The starting design was a 78-residue minibinder modelled against a SKP1 component POZ domain-containing protein from Caenorhabditis. Its first two strands flanked the target's C-terminal strand to form a shared β-sheet, while its helix and tail lay across the neighbouring target helices.

Target sequence: MSSEKVYKVETSDKQVFEMNLEDISQSITLSEQVDYLEDRHPHLLLQPIQIPNVNGEIMQLVVKWCYFSRVDCPNTSRWCADFLKILTKNELNGFISAADELIIPSIIHETKYEMMRRVESMTPGLIQSCLEIPGTSGSNGGPNKPKIVVKYRRK

Starting binder sequence: VFEFEYDGGDDDDYVIELTIILDGGVIIYLVFDSDDNLYKTDKNGNILRRIPLSPEIKEFFSEIELMAKNPKIFKLFQ

In silico complex, binder last:
């Protein structure tokens, strides 16, 4: 097998990351740019592809996701869930924004479930705080998880 | 079980309407507004009382606001 082709991607803060075609293929945006450049302007691939709305801290997370989500096939869903679970609020928000910019469906799909999980994990404390009955222990009484419907409405 | 709906409001102000359905058919209606007020309401939205904001409640609604402010994620829940 020959050496795998590596593409360079440059972030807003001028950090350069290397991605092979399998990593690139997870991003619709990057795949379309690579396909276009290789077909029409292959000389421009001598320089890194610019992604001006993603910083290097977040891009490191994206590259890690693109690699490990595909190479850990038997446990891909578990790896993805564990990876997202440890991100701070700011890291998760930046990761989602980068996935939106780069159109990475796997990230968009899995972050929906992690955000749901975070909200659901706070629900018992919310219910305890909102009930009129003082002295009720948090998770002490009722059945497992309630159903929660959230509507966001702009006035 | 968690469900998230977008209502498509009209301006910069917003509310978050929360319906919590407990076993036995008990339903709790809450409204959180952009001025950091949390109210318990009846099913028609009439305010029954104001709920003080604890750090836990603030964190819960900050997560909801994060979801709502990212329009690509918000679309996934529609």
């Amino acid at each position: 097998m020959s050496s795998e082709k590596v593409y360079k991607v440059e972030t807003s803060d001028k950090q350069v990351f290397e991605m092979n075609l399998e990593d690139i293929s997870q991003s619709i945006t990057l795949s379309e740019q690579v396909d276009y450049l290789e077909d029409r302007h292959p000389h421009l691939l001598l320089q890194p592809i610019q992604i001006p709305n993603v910083n290097g801290e977040i891009m490191q997370l994206v590259v890690k996701w693109c690699y490990f989500s595909r190479v850990d096939c038997p446990n891909t869903s578990r790896w993805c869930a564990d990876f997202l679970k440890i991100l701070t609020k700011n890291e998760l928000n930046g990761f989602i924004s980068a996935a939106d910019e780069l159109i990475i469906p796997s990230i968009i799909h899995e972050t929906k479930y992690e955000m749901m999980r975070r909200v659901e994990s706070m629900t018992p404390g919310l219910i305890q705080s909102c009930l009129e009955i003082p002295g009720t222990s948090g998770s002490n009484g009722g059945p497992n998880k309630p159903k929660i419907v959230v509507k966001y409405r702009r006035k | 079980v968690f469900e998230f709906e977008y209502d498509g409001g009209d301006d910069d102000d917003y509310v978050i309407e929360l319906t919590i359905i407990l076993d036995g058919g008990v339903i709790i209606y809450l409204v959180f507004d952009s001025d950091d007020n949390l109210y318990k309401t009846d099913k028609n939205g009439n305010i029954l009382r104001r709920i003080p904001l604890s750090p836990e409640i603030k964190e819960f609604f900050s997560e909801i606001e994060l979801m709502a402010k990212n329009p690509k994620i918000f679309k996934l829940f529609q």

Backbone hydrogen bonds ran along the target from Lys147 to Lys155. Binder Phe2, Phe60, Ile64 and Met67 covered a hydrophobic surface that included target Met115, Met116, Val119 and Met122. All structures and outcomes described here were computed, and none was tested experimentally. Each mutant was built on and compared with the template, meaning the best design up to that point.

The D7L mutant was predicted to bind about as tightly as the starting design. In the loop after the first strand, the leucine kept the aspartate's backbone hydrogen bond to target Tyr152 and extended its packing from Arg153 to Lys151 and Tyr152. Losses elsewhere, including the salt bridge from binder Glu5 to target Lys151, may have offset this. The mutation was not kept.

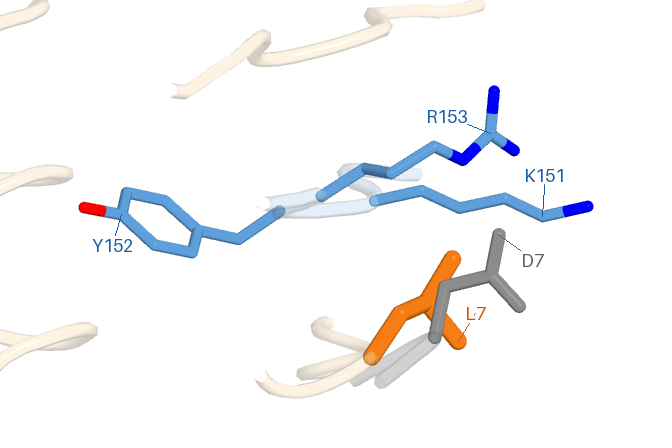
D7L beside target Lys151, Tyr152 and Arg153, with the old side chain in gray, the new one in orange and target residues in blue. Dashes in these pictures mark polar contacts in a single prediction; some don't hold up in repeat predictions, and the text doesn't count them.

D10Y left predicted binding essentially unchanged. The aspartate, in the same loop, had only grazed target Arg154, and the tyrosine found no lasting partner. An aromatic ring seemed to offer little this far out on the rim, and the template stayed as it was.

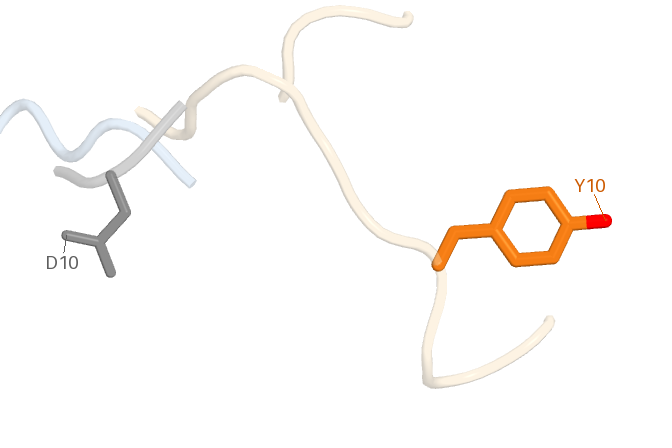
D10Y, with the old binder laid onto the new pose and no target residue near enough to draw.

The double mutant D10Q/I73M was predicted to bind much like the template. Glutamine, like tyrosine, made no stable contact from position 10. In the binder's tail, Ile73 had rested against target Ile96 and Met115, whereas methionine kept Ile96 and exchanged Met115 for Thr111 and Lys112. The flexible side chain apparently moved the packing without improving it, and neither mutation was retained.

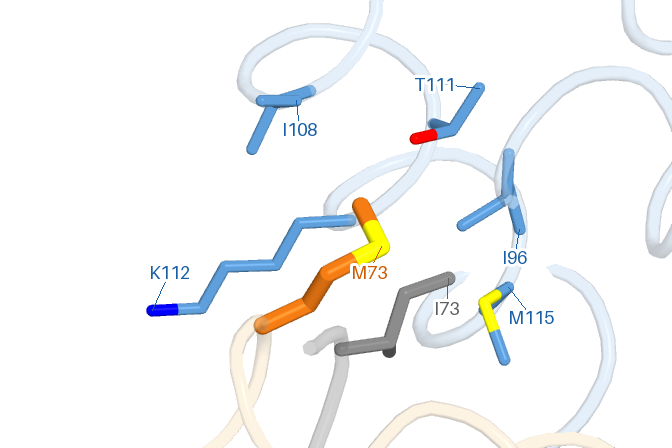
I73M among target Ile96, Ile108, Thr111, Lys112 and Met115.

With I20Y, predicted affinity stayed about level. This second-strand isoleucine had touched target Ile127, and the larger tyrosine also reached Thr123, Leu126, Pro146 and Ile148. However, the binder helix lost contacts with target Met122, Ser129 and Val150, suggesting that the ring was accommodated at some cost nearby. Ile20 remained in the template.

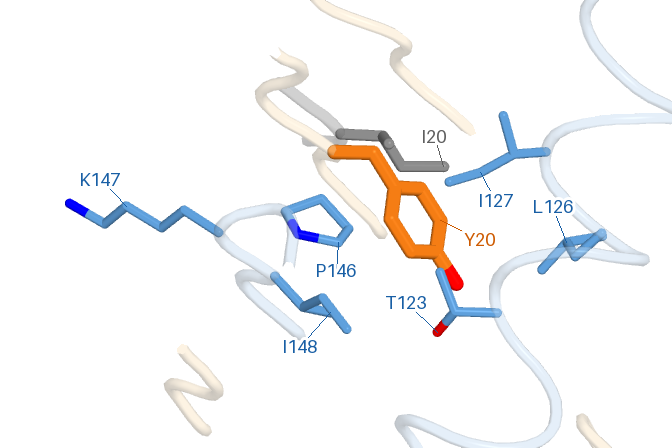
I20Y with target Thr123, Leu126, Ile127, Pro146, Lys147 and Ile148.

F2P/L18K was predicted to bind more weakly and was set aside. Binder Phe2 had linked target helix residues Met116, Val119 and Glu120 with strand residues Ile148 and Val150, which binder Leu18 also touched. The mutant could not be placed reliably on the target. Proline lacks the amide hydrogen used in strand pairing, and lysine would bring a charge into a hydrophobic cluster, so either mutation could have been responsible.

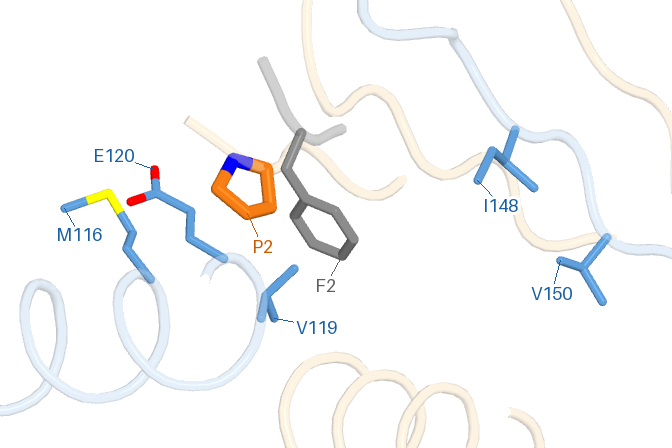
F2P with target Met116, Val119, Glu120, Ile148 and Val150.

For L38K, the prediction was also weaker binding. Leu38, in the binder's fourth strand, had made only marginal contact with target Cys130, and the mutant had no well-defined binding position. So slight a contact hardly explained the result, although a charge here might have disturbed the binder's own packing. The leucine was retained.

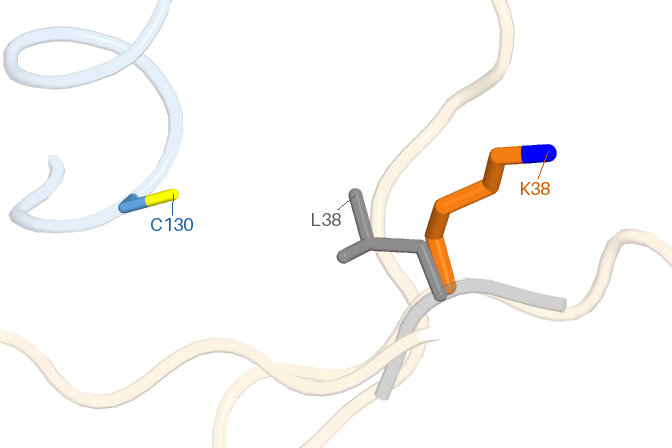
L38K near target Cys130.

G9D/K72R made no appreciable difference to predicted binding. Loop position 9 stayed at the fringe of target Arg154. In the tail, Lys72 had lain against target Asp100, and arginine formed a salt bridge with that residue while also reaching Ile108. Backbone hydrogen bonds from binder Glu3 to target Ile148 and from binder Glu5 to target Val150 were lost, perhaps cancelling the benefit. The pair was not adopted.

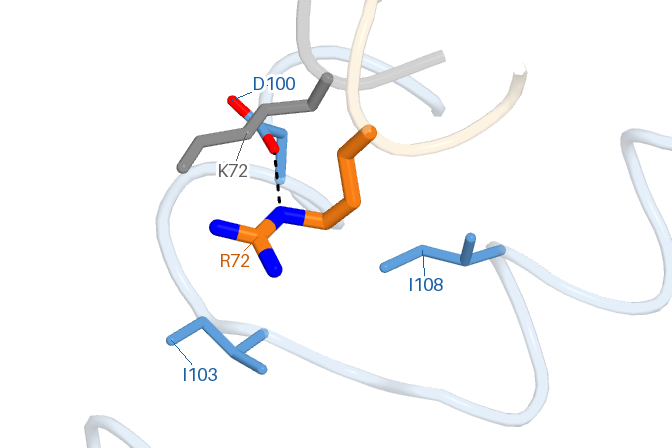
K72R with target Asp100, Ile103 and Ile108.

The E3R/D11W mutant was predicted to bind more tightly. In the first strand, arginine gave up the glutamate's salt bridge to target Lys147, its packing against Val149 and its backbone bond to Ile148, keeping the backbone bond to Val150. In the following loop, Asp11 had scarcely reached target Arg154, whereas tryptophan settled against Tyr152. Binder Leu22 and Ile28 also gained contact with target Ile127, and binder Met67 with target Val119. The added aromatic and aliphatic packing may have outweighed the polar losses, but neither mutation was tested alone. This mutant became the template.

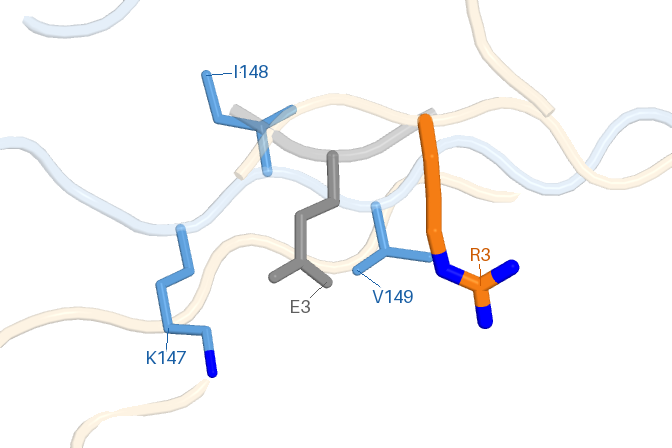
E3R alongside target Lys147, Ile148 and Val149.

Added to the new template, D35Y weakened predicted binding. Both aspartate and tyrosine at this loop position only skimmed target Lys155, and binder Leu18 gained a contact with target Ile148, so the contacts did not account for the decline. Removing a negative charge near the target's basic C-terminus was one possible cause. Asp35 was kept.

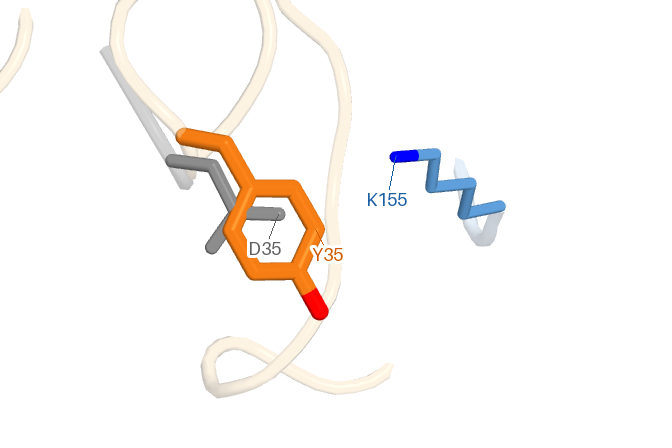
D35Y near target Lys155.

S62T/K75Y was predicted to bind far more weakly and was discarded. Ser62, in the binder helix, had hydrogen-bonded to target Lys89, and Lys75, in the tail, had formed a salt bridge with target Asp100. No dependable arrangement of the mutant complex emerged. Tyrosine could not replace the charge pair, and β-branched threonine may have suited the helix poorly, but the two effects could not be separated.

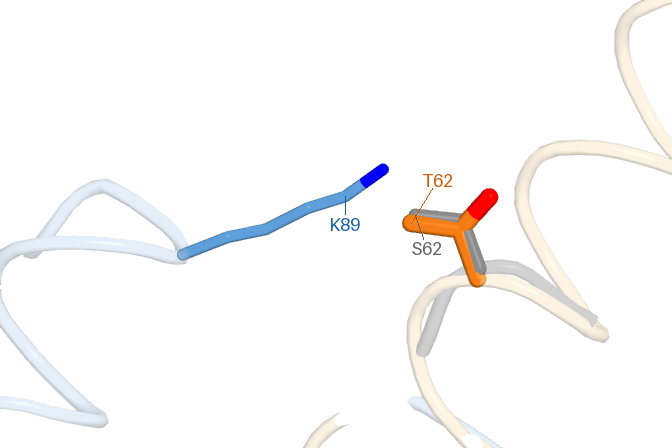
S62T beside target Lys89.

The mutations E5D/F61N caused a large drop in predicted affinity. In the first strand, aspartate preserved the glutamate's backbone bonds to target Val150 and Tyr152 and its contact with Lys151. In the helix, Phe61 had lightly brushed target Leu126, and asparagine made no persistent contact. Elsewhere, binder Phe2 lost target Val150 and binder Glu17 lost its packing against target Arg153, though other contacts formed. These modest shifts did not readily explain so large a drop. The binder's fold may have suffered, since aspartate is a poor strand former and asparagine a poor substitute for a hydrophobic ring. The template was left unchanged.

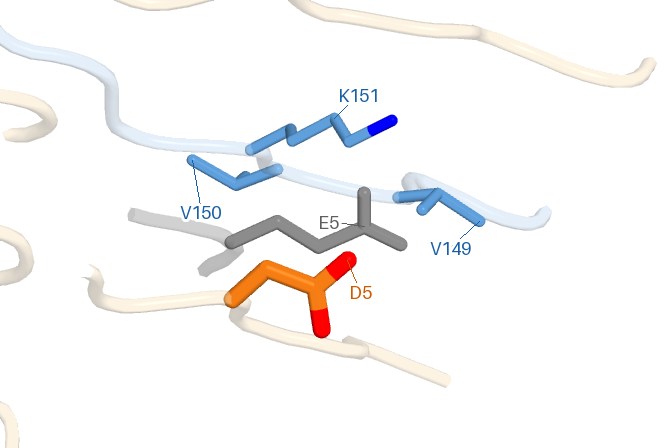
E5D alongside target Val149, Val150 and Lys151.

D13Q/T19L was predicted to bind neither more tightly nor more weakly. Loop residue Asp13 had held target Lys155 through a backbone bond and a salt bridge, both of which glutamine lost. In the second strand, leucine kept the threonine's backbone bond to target Val149 and added nonpolar contact with it. A loss at one site may have balanced a gain at the other, and neither mutation was carried forward.

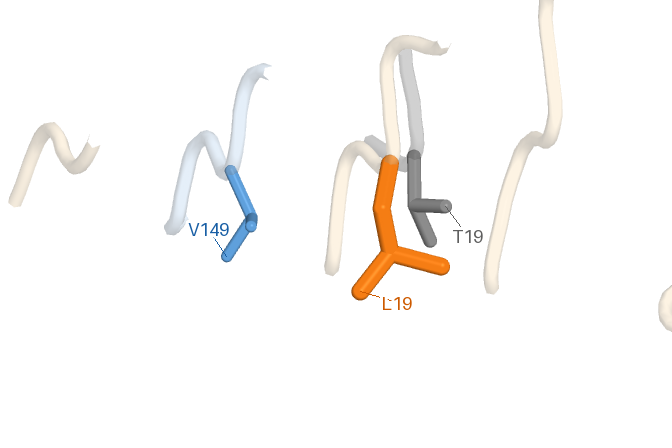
T19L beside target Val149.

The E63Y mutant was predicted to bind far more tightly. Glu63, in the binder helix, had touched target Lys89 and Met122. Tyrosine kept both, added packing against Met115, Arg118 and Val119, and hydrogen-bonded to Arg118. Its ring probably suited this methionine-rich surface better than a carboxylate did, while still offering a polar group to the basic edge. Binder Leu18 and Ile20 also gained contact with target Ile148, and binder Phe61 with target Leu126, although the tail lost hydrogen bonds to target Asn93 and Ser97. E63Y joined E3R/D11W in the template.

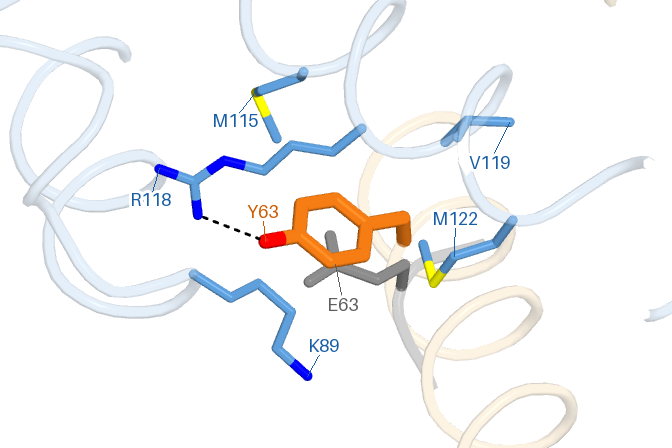
E63Y among target Lys89, Met115, Arg118, Val119 and Met122.

Predicted binding of W11D/V15I was comparable to that of the updated template. Restoring aspartate at position 11 left only a glancing approach to target Tyr152 and Arg154. In the second strand, isoleucine reproduced the valine's backbone bond to target Arg153 and its packing against Arg153 and Lys155. The tryptophan thus seemed dispensable in this background, unless Ile15 compensated for it. The template kept Trp11 and Val15.

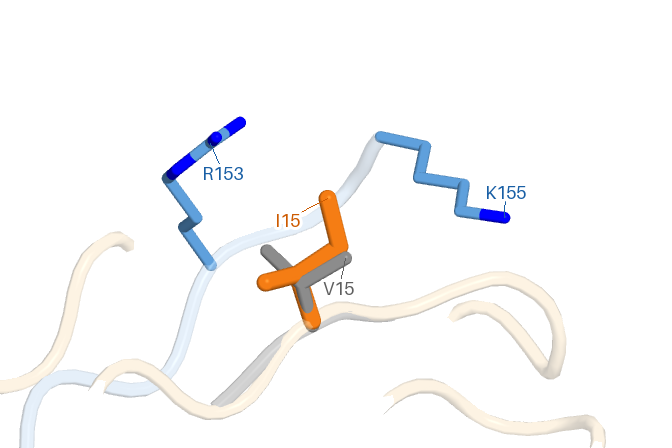
V15I with target Arg153 and Lys155.

R49H had little effect on predicted affinity. From the binder's fifth strand, arginine had hydrogen-bonded to the backbone of target Cys130 and formed a salt bridge with Glu132. The shorter histidine maintained neither, while binder Ile51 came into contact with target Cys130. These peripheral polar interactions may have been worth little in competition with water. The mutation was not taken up.

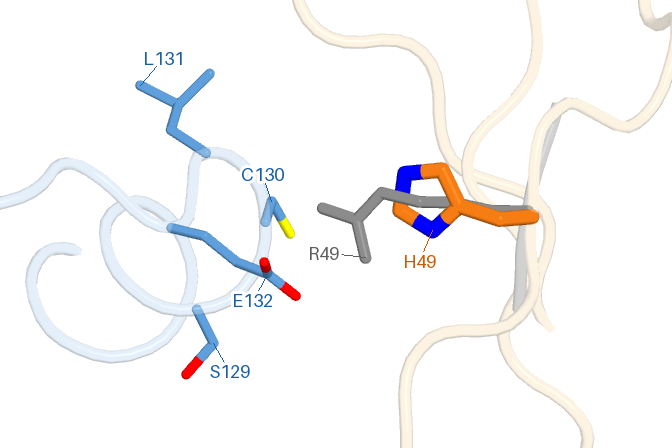
R49H near target Ser129, Cys130, Leu131 and Glu132.

R3E/N70L was predicted to bind more weakly. Glutamate at position 3 retained the backbone bonds to target Ile148 and Val150 and recovered the salt bridge to Lys147 and the contact with Val149. Just past the binder helix, position 70 traded a faint contact with target Asn93 for a faint one with Ile96. Meanwhile, binder Ile20, Phe61 and Ser62 lost interactions with target Ile148, Leu126 and Lys89, respectively. Together with E3R/D11W, this was consistent with a preference for arginine at position 3, but N70L could also have caused the decline. Neither mutation was kept.

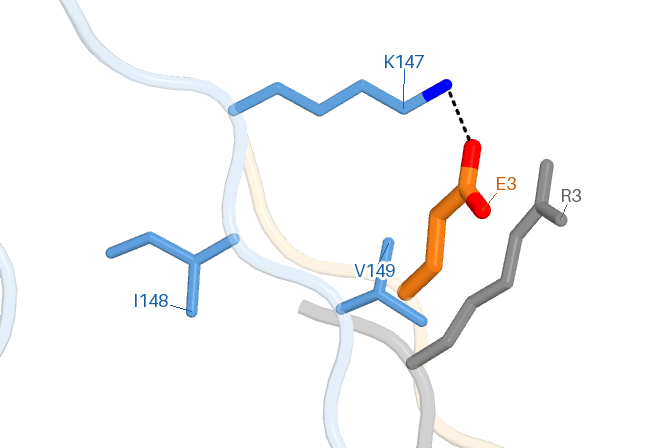
R3E alongside target Lys147, Ile148 and Val149.

The best design overall was E3R/D11W/E63Y, which had a confidently modelled interface and was predicted to bind far more tightly than the starting design.

Final binder sequence: VFRFEYDGGDWDDYVIELTIILDGGVIIYLVFDSDDNLYKTDKNGNILRRIPLSPEIKEFFSYIELMAKNPKIFKLFQ

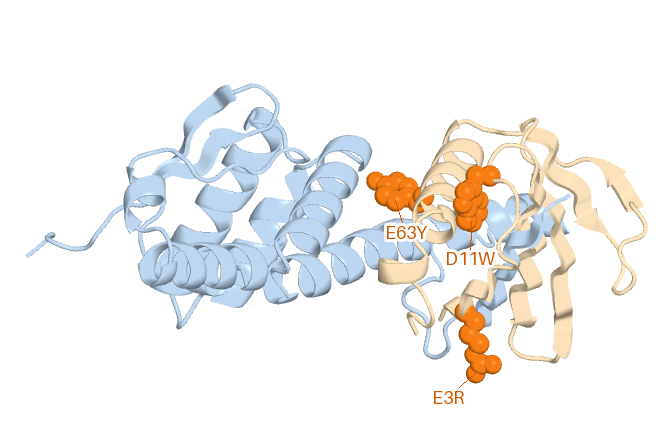
The whole final complex, with the target in pale blue, the binder in pale orange and the side chains changed by E3R/D11W/E63Y as orange spheres.

Taken together, the predictions favored a binder that paired its backbone with both edges of the target's C-terminal strand and covered the adjacent helices with hydrophobic side chains. Binder Phe2, Phe4, Leu18 and Ile20 supplied nonpolar packing around target Ile148 and Val150, and binder Tyr6, Tyr14 and Ile16 gathered around target Tyr152. Binder Phe60, Ile64, Leu66 and Met67 covered the target surface from Met115 to Leu126. The clearest preference was for tyrosine over glutamate at binder position 63, where it combined broad packing with a hydrogen bond to target Arg118. Binder Arg3 and Trp11 were favored as a pair, with their separate contributions unresolved.

The predictions argued against lysine in place of binder Leu38 and tyrosine in place of binder Asp35. With less certainty about the individual residues, they also favored keeping hydrophobic Phe2, Leu18 and Phe61 and polar Glu5, Ser62, Asn70 and Lys75 in the binder. Extra contacts at binder positions 7, 20 and 72 came with losses elsewhere and brought no predicted gain, while some residues that hardly met the target were still best left alone.